# Tuning a nanobody against a DUF3775 domain-containing protein

The target is a DUF3775 domain-containing protein from Alphaproteobacteria, or possibly one domain of it: MASLDIDPDKVCFVVARFRELEEEDLIEDPDAEEEDKPDLDHEEAFDELEDGEEELDPLREELTGFIEALPEDEQIEMVALAWLGRGDYDMEEWDDALEAAADQHNERTAGYLLGMPRLADFLEEGLVAFGLSCADFDENRI

The starting binder is a nanobody: QVQLVESGGGLVQVGGSLRLSCVVSGSISSRYIVGWYRQAPGKRREMVADIDSYGPGFYAGSVKGRFTISRDNAKKTSYLQMNNVKPEDTGVYYCRLMSSQSYWGQGTQVTVSS

In silico complex, binder last:
Amino acid sequence: MASLDIDPDKVCFVVARFRELEEEDLIEDPDAEEEDKPDLDHEEAFDELEDGEEELDPLREELTGFIEALPEDEQIEMVALAWLGRGDYDMEEWDDALEAAADQHNERTAGYLLGMPRLADFLEEGLVAFGLSCADFDENRI
Amino acid sequence: QVQLVESGGGLVQVGGSLRLSCVVSGSISSRYIVGWYRQAPGKRREMVADIDSYGPGFYAGSVKGRFTISRDNAKKTSYLQMNNVKPEDTGVYYCRLMSSQSYWGQGTQVTVSS
């Protein structure tokens, strides 16, 4: 049976904070950045948001710092867990997912994770595959 | 509405190279990942690579070192450079855009001949 070494509470922390980040985006109107631009194609906004968005969002900065502070092995596991939850790998392929994530781990891992839409859903689905859930998670106990 | 159009597939000889393109059109959120997936006959669709706005991309172990994913944000286009292709690379290649929801292209056939 594959095993997950990262404490599930750390994964659940990311899940909870990322859902808050997603709610911020919805409250701020998901199309707001399109309206801040002249009458141009939406895909041009695409590059501009990446330059300053992390520095202006304290919640995203907190998540980035949390993930970057994790041991490399745990950062690698979180990537593999997200891929498992996406359905890119199944449980029989867990070691393959870990190997691919480990072989490619770099300083942008936190940015890659936090740039993944629906990361919280994918991490929760990954936990479910291990028989775990965030149902009992209390972020105040971390 | 978001649409993805793949192109660049075709016949390529073993050891050869091919470059796939995926053009994104329509209105999308500011944050998304582009992925390439493939499906051989009789097999499930498998991830090949994906890339966020910053790069570098992530790759399946079977293609790492041979394939390179990239994106040109100004052109709204993602590329999959396939080098040193093998017979097992044969299949239909799909572009996937992952945002608040997932979008898929129609696929482009790659056939590796010996």
């Amino acid at each position: 049976m594959a095993s997950l070494d990262i404490d599930p509470d750390k994964v659940c922390f990311v899940v909870a904070r990322f859902r808050e980040l997603e709610e911020e985006d919805l409250i701020e109107d998901p199309d707001a950045e399109e309206e801040d631009k002249p009458d141009l194609d939406h895909e041009e906004a695409f590059d501009e948001l990446e330059d300053g968005e992390e520095e202006l969002d304290p919640l995203r900065e907190e998540l980035t710092g949390f993930i970057e502070a994790l041991p490399e092995d745990e950062q690698i596991e979180m990537v593999a867990l997200a891929w498992l939850g996406r359905g890119d790998y199944d449980m029989e392929e867990w070691d393959d997912a870990l190997e691919a994530a480990a072989d490619q781990h770099n300083e942008r891992t936190a940015g890659y994770l936090l740039g993944m839409p629906r990361l919280a859903d994918f991490l929760e689905e990954g936990l479910v595959a291990f028989g775990l859930s965030c149902a009992d998670f209390d972020e105040n106990r971390i | 509405q978001v649409q993805l159009v793949e192109s660049g597939g075709g016949l390529v000889q073993v050891g050869g190279s091919l470059r796939l393109s995926c053009v994104v059109s329509g209105s999308i959120s500011s944050r998304y990942i582009v992925g390439w997936y493939r499906q051989a006959p009789g097999k499930r669709r498998e991830m090949v690579a994906d890339i966020d706005s910053y790069g570098p991309g992530f790759y399946a172990g079977s293609v790492k070192g041979r394939f390179t994913i990239s994106r040109d944000n100004a052109k709204k286009t993602s590329y999959l450079q396939m080098n040193n292709v093998k017979p097992e690379d044969t299949g239909v290649y799909y572009c996937r855009l992952m945002s608040s929801q997932s979008y898929w292209g129609q696929g482009t056939q790659v056939t590796v001949s010996s």

Residues are numbered sequentially along each chain, without an antibody numbering scheme.

The site spans helices and loops of the target, where Trp83, Tyr112 and Met116 offer hydrophobic surface among charged residues. The binder's Ile33, Met47 and Phe58 cover that surface, while its Arg31, Arg44, Asp50 and Asp52 form salt bridges with the target's Asp25, Glu93, Arg86 and Arg108, respectively.

Every structure here, and every verdict on binding, comes from computation rather than measurement. Each variant is built on the best design so far, the incumbent, and compared with it.

## 1. p.Met98Arg

Met98, in the binder's CDR3, rests against the target's Arg86. Replacing it with arginine is predicted to be highly unfavorable for binding, and the starting design remains the incumbent.

No reliable pose emerges for this variant. A plausible cause is repulsion, since the mutation puts a positive charge beside the target's Arg86 and near its Arg118.

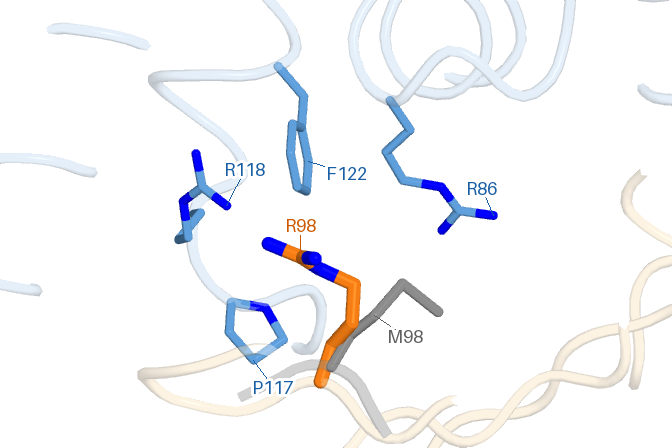
The p.Met98Arg variant laid onto the incumbent's pose, with the old side chain gray, the new one orange, and target Arg86, Pro117, Arg118 and Phe122 blue. These views use one predicted model apiece and draw its polar contacts as dashes; the text follows the consensus of the predictions, so the two can differ.

## 2. p.Phe58Leu

Phe58 in CDR2 lies against the target's Trp83, Gln104 and Tyr112. In the p.Phe58Leu variant, the modelled association is far weaker than in the incumbent, so phenylalanine stays.

The complex cannot be modelled with confidence. Leucine is still hydrophobic, but its shorter, branched side chain may fit this aromatic surface poorly.

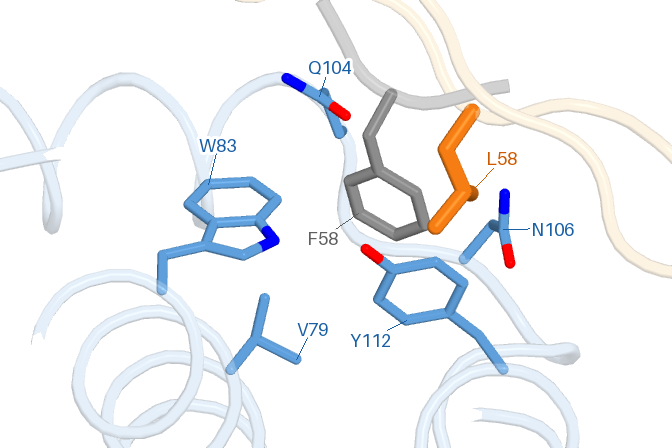
The p.Phe58Leu mutation with target Val79, Trp83, Gln104, Asn106 and Tyr112.

## 3. p.Ser27Ile

Ser27 in CDR1 has no consistent contact with the target. The p.Ser27Ile mutation is expected to leave binding about as it is, and is not kept.

The pose moves, but isoleucine finds no lasting partner either. Extra hydrophobic surface probably earns nothing unless it is buried.

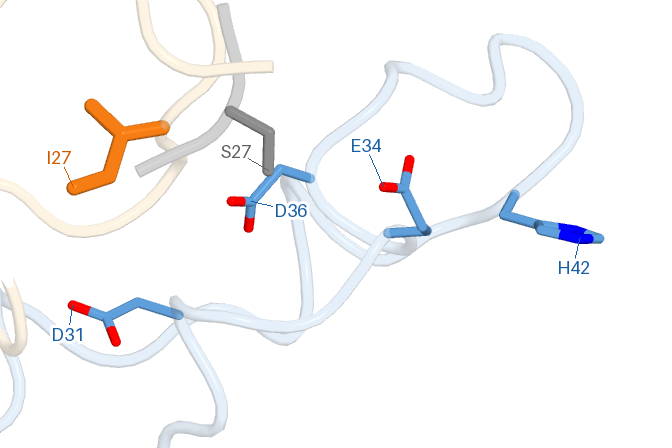
The p.Ser27Ile mutation with target Asp31, Glu34, Asp36 and His42.

## 4. p.Ser100Arg

Ser100 in CDR3 only grazes the target's Pro117 and Arg118. Arginine here leaves the binder's predicted hold tighter, and this variant becomes the incumbent.

The binder shifts, and Arg100 lies against the target's Leu26. Its length probably reaches surface that serine cannot, and its charge may suit this acidic stretch of the target.

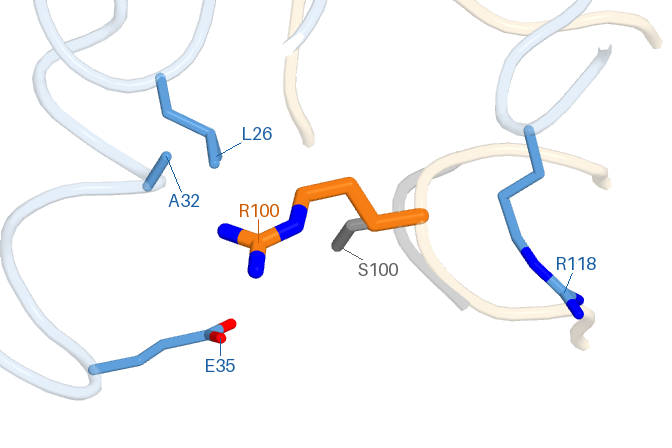
The p.Ser100Arg mutation with target Leu26, Ala32, Glu35 and Arg118.

## 5. p.Tyr59Phe

Tyr59 in CDR2 leans on the target's Gln104 and hydrogen-bonds to it through its own backbone. The p.Tyr59Phe mutation is computed to be roughly neutral for binding, and tyrosine stays.

Phe59 loses the packing but retains the hydrogen bond. That bond needs no particular side chain, which may explain the tolerance.

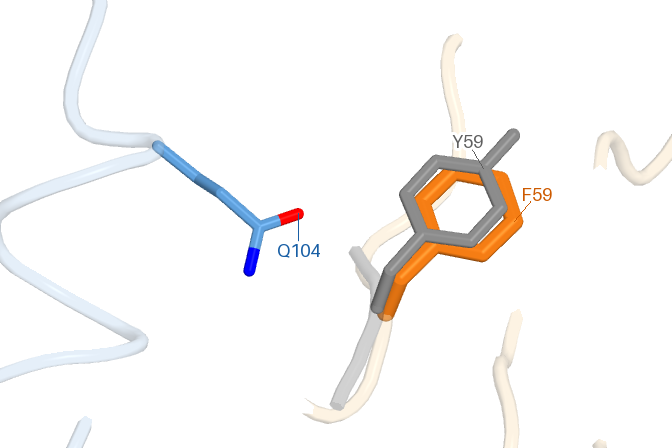
The p.Tyr59Phe mutation with target Gln104.

## 6. p.Met98Ile

The binder's Met98 still rests on the target's Arg86. In the p.Met98Ile variant, predicted binding is stronger than in the incumbent, and the mutation is carried forward with Arg100.

In an adjusted pose, Ile98 contacts both Arg86 and the target's Phe122. The binder's Ser102 and the backbone of its Ser99 gain hydrogen bonds to the target's Arg118, although binder Arg96 now brings a like charge near that residue. A compact, uncharged side chain may seat the whole loop better.

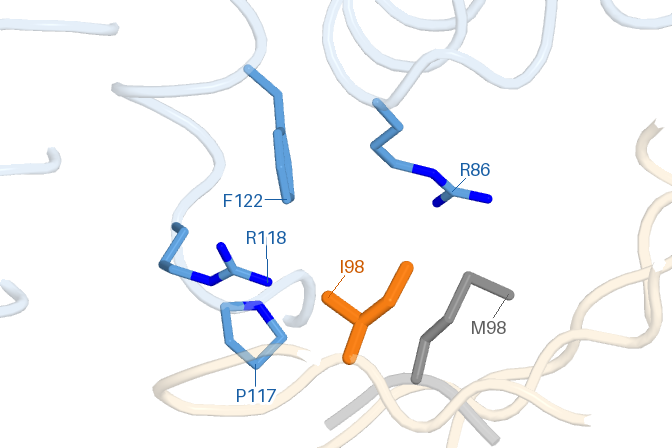
The p.Met98Ile mutation with target Arg86, Pro117, Arg118 and Phe122.

## 7. p.Arg100Gly

The binder's Arg100 now lies against the target's Leu26 and Glu33, and its backbone hydrogen-bonds to Glu33. The p.Arg100Gly mutation is expected to weaken binding greatly, so arginine stays.

Gly100 merely brushes the target's Arg118, and the pose changes. A new hydrogen bond from binder Arg44 to the backbone of target Asp88 does not compensate. Losing the long side chain probably removes an anchor, and glycine may also loosen the loop.

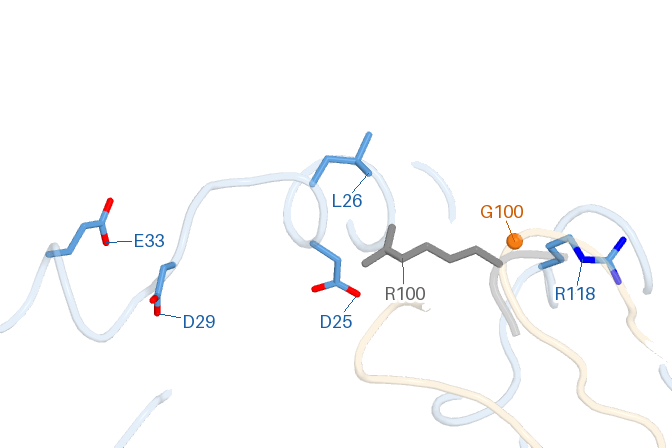
The p.Arg100Gly mutation with target Asp25, Leu26, Asp29, Glu33 and Arg118.

## 8. p.Ser29Val

Ser29 in CDR1 sits against the target's Glu33. Valine leaves the computed hold much as it was, and the incumbent stands.

Val29 gives up that contact and only skims the target's Asp29, which suggests that the serine's packing contributes little.

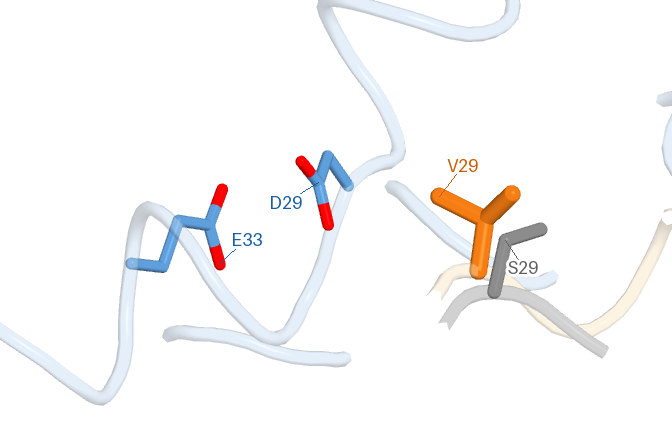
The p.Ser29Val mutation with target Asp29 and Glu33.

## 9. p.Ser30Trp, p.Tyr54Trp and p.Gln101Trp

This variant puts a tryptophan in each CDR. In the incumbent, Ser30 grazes the target's Asp47, Tyr54 rests on its Arg108, and the backbone of Gln101 hydrogen-bonds to its Glu33. Together the mutations are predicted to be highly unfavorable, and none is kept.

Trp30 meets the target's Glu53, but Trp54 only brushes Glu53 and Arg108, and Trp101 only Arg118. As the pose shifts, binder Arg100 leaves target Leu26, while binder Lys64 gains a hydrogen bond to the backbone of target Asp103. The added bulk may disturb the fit, though no single mutation can be blamed.

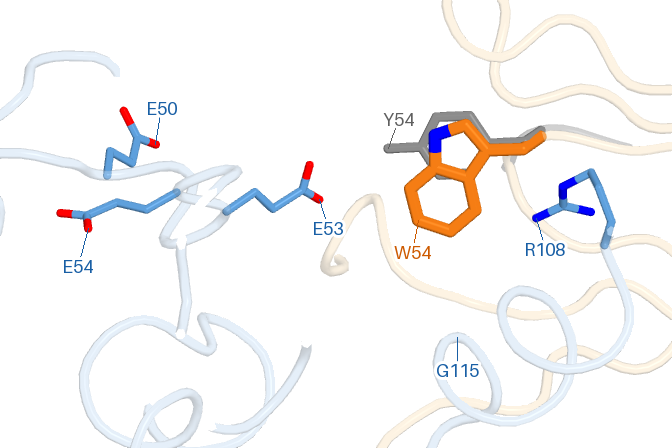
The p.Tyr54Trp mutation with target Glu50, Glu53, Glu54, Arg108 and Gly115.

## 10. p.Asp50Leu

Asp50 in CDR2 forms a salt bridge with the target's Arg86 and both touches and hydrogen-bonds to its Tyr112. It also sits near a like charge, the target's Asp88. In the p.Asp50Leu variant, modelled binding is far weaker than in the incumbent, which stands.

No dependable pose is found. Leucine would relieve any repulsion from Asp88, but it can form neither the salt bridge nor the hydrogen bond, and these probably matter more.

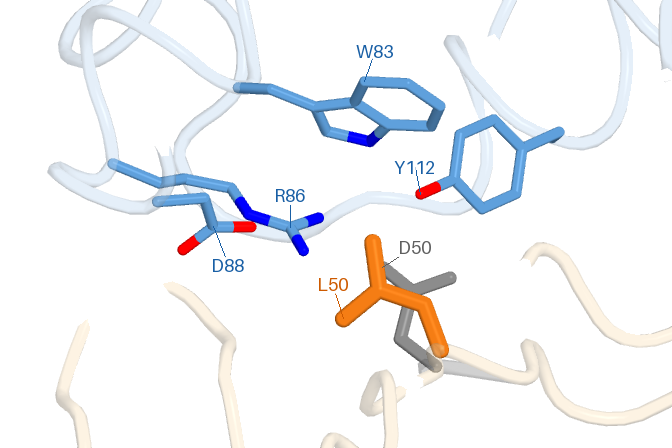
The p.Asp50Leu variant laid onto the incumbent's pose, with target Trp83, Arg86, Asp88 and Tyr112.

## 11. p.Asp50Asn

The same binder aspartate, partner to the target's Arg86 and Tyr112, becomes its neutral amide. The mutation is expected to weaken binding greatly, and is discarded.

In a shifted pose, Asn50 makes only glancing contact with the target's Arg86, Asp88 and Tyr112, and binder Arg44 loses its salt bridge to target Glu93. Because asparagine nearly preserves the shape, the charged carboxylate appears to be what this position needs.

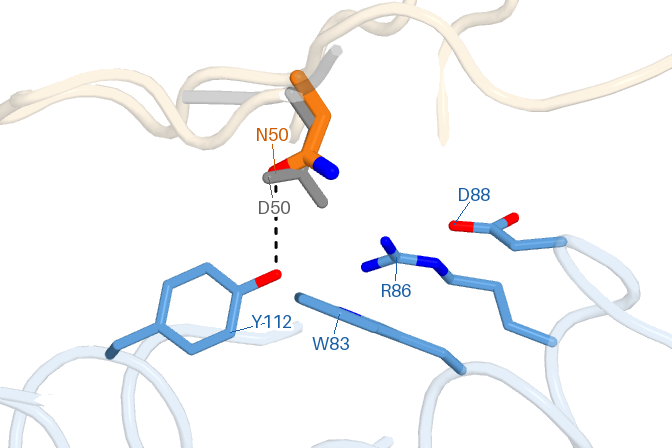
The p.Asp50Asn mutation with target Trp83, Arg86, Asp88 and Tyr112.

## 12. p.Phe58Lys

The binder's Phe58 covers the target's Trp83, Gln104 and Tyr112. Lysine leaves the predicted hold about as it was, and is not adopted.

Lys58 still lies against Trp83 and Tyr112, although the pose moves and binder Arg100 loses target Leu26. Lysine's long, unbranched chain may follow the aromatic rings in a way that leucine's cannot.

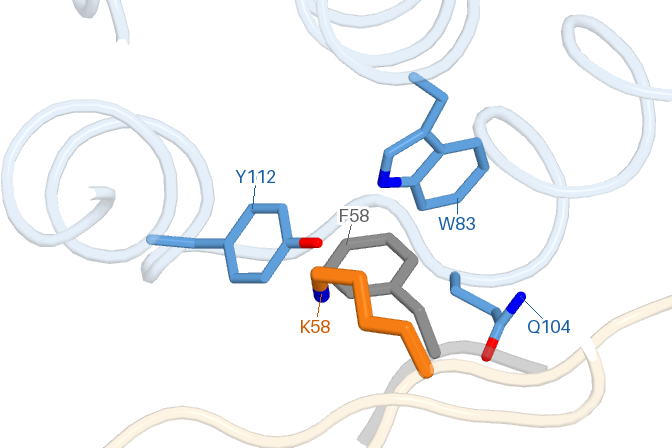
The p.Phe58Lys mutation with target Trp83, Gln104 and Tyr112.

## 13. p.Tyr32Asn, p.Ile33Met and p.Phe58Met

In CDR1, Tyr32 skims the target's Pro117, and Ile33 rests on its Tyr112 and Met116. In CDR2, Phe58 contacts its Trp83, Gln104 and Tyr112. The combination is computed to be favorable for binding, and all three mutations enter the incumbent.

Asn32 lightly touches the target's Gly115 and Pro117, and both methionines keep their predecessors' partners, so the contacts do not explain the gain. Flexible methionines might fit more closely around Tyr112, but the credit belongs to the set.

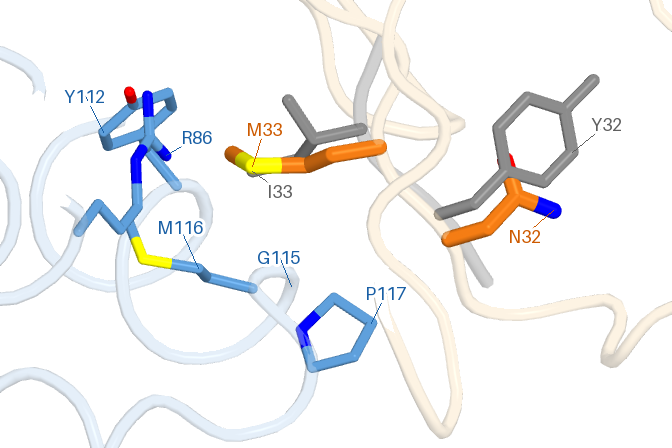
The p.Ile33Met and p.Tyr32Asn mutations with target Arg86, Tyr112, Gly115, Met116 and Pro117.

## 14. p.Asn32Ser

The binder's Asn32 has only faint contact with the target's Gly115 and Pro117. In the p.Asn32Ser variant, predicted binding is about as strong as in the incumbent, so asparagine stays.

Ser32 makes the same light contacts, and binder Asp52 gains packing against Gly115. Position 32 seems too peripheral to distinguish these small polar residues.

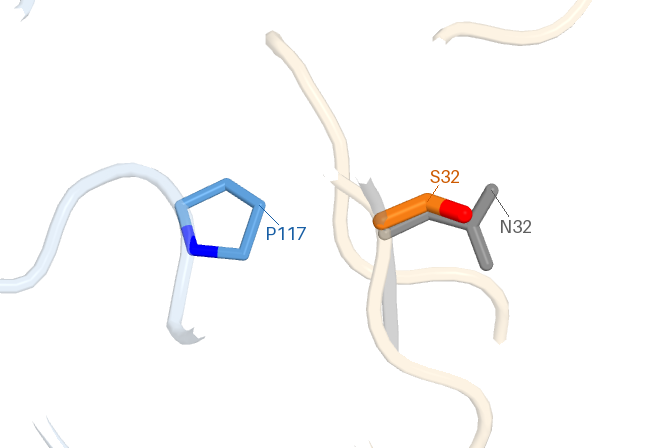
The p.Asn32Ser mutation with target Pro117.

## 15. p.Asp52Arg

Asp52 in CDR2 forms a salt bridge with the target's Arg108. Reversing its charge is expected to weaken binding, and aspartate is retained.

Arg52 lies along the target's Gly111, Tyr112 and Gly115 and hydrogen-bonds to the Gly111 backbone. However, Arg108 loses both the salt bridge and its hydrogen bond with the backbone of binder Gly55. Those links probably outweigh the new contacts.

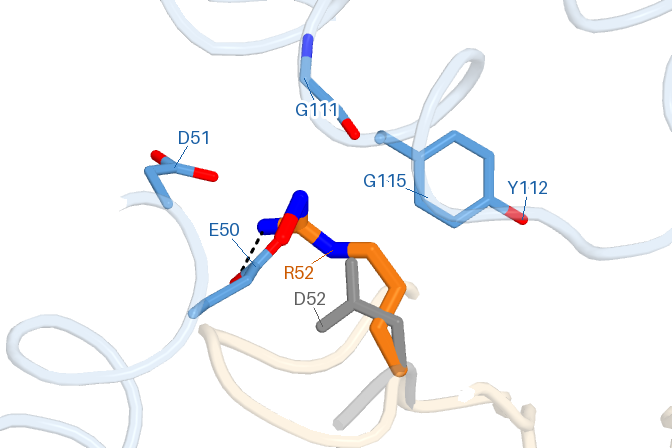
The p.Asp52Arg mutation, with the incumbent laid onto the new pose, and target Glu50, Asp51, Gly111, Tyr112 and Gly115.

## 16. p.Tyr54Phe

In this incumbent, Tyr54 of CDR2 only brushes the target's Arg108. Phenylalanine leaves the modelled hold essentially unchanged, and is not kept.

Phe54 grazes the target's Leu49 and Arg108, so the ring remains marginal and the hydroxyl appears dispensable.

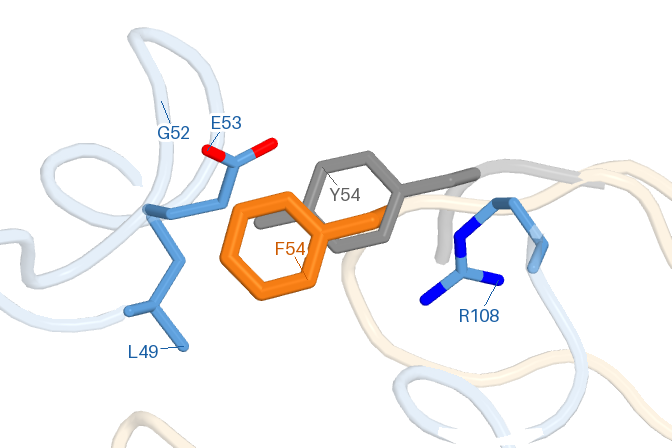
The p.Tyr54Phe mutation with target Leu49, Gly52, Glu53 and Arg108.

## 17. p.Tyr54His

The binder's Tyr54, in slight contact with the target's Arg108, becomes a smaller, more polar ring. The mutation is predicted to be about neutral for binding, and the incumbent stands.

His54 hydrogen-bonds to the target's Asp51. At the rim of an interface, such a bond may do little more than replace one with water.

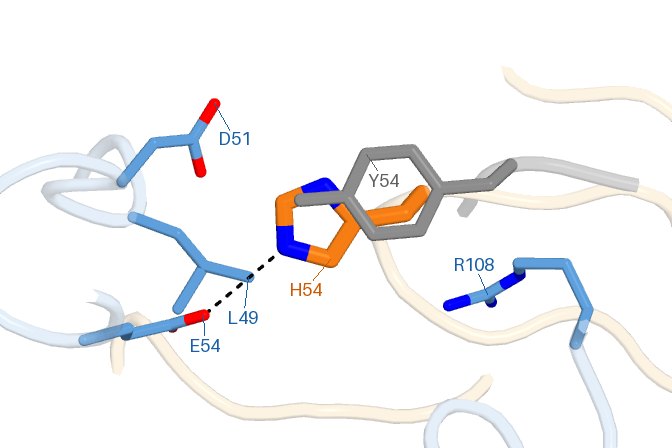
The p.Tyr54His mutation with target Leu49, Asp51, Glu54 and Arg108.

## The best design and what the target wants

The best design is variant 13, which carries p.Tyr32Asn, p.Ile33Met, p.Phe58Met, p.Met98Ile and p.Ser100Arg: QVQLVESGGGLVQVGGSLRLSCVVSGSISSRNMVGWYRQAPGKRREMVADIDSYGPGMYAGSVKGRFTISRDNAKKTSYLQMNNVKPEDTGVYYCRLISRQSYWGQGTQVTVSS

It is predicted to bind far better than the starting design, and its interface is modelled with confidence.

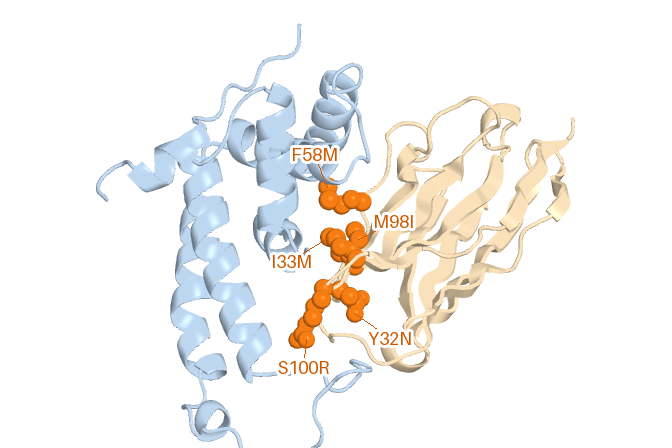
The final complex, with the target pale blue, the binder pale orange, and side chains that differ from the start as orange spheres.

The predictions favor a binder that meets the target's Arg86 and Arg108 with aspartates at positions 50 and 52. They favor hydrocarbon against the target's Trp83, Tyr112 and Met116, supplied here by methionines at 33 and 58, whose separate contributions are unknown. Position 58 accepts phenylalanine or a long, unbranched chain.

In CDR3, they favor a compact hydrophobic residue at 98, where isoleucine contacts the target's Arg86, Pro117 and Phe122. At 100 they favor arginine, which in the final model lies on the target's Leu26 and pairs with its Asp29. The binder's framework also takes part, with Tyr37 bonding to target Asp88 and Arg44 to target Asp90 and Glu93, though no variant tests either position.

The predictions argue against removing the charge at binder position 50, and against arginine at 52 or 98, leucine at 58, glycine at 100, and tryptophans at 30, 54 and 101 together. The single mutations tried at 27, 29, 32, 54 and 59 make little predicted difference.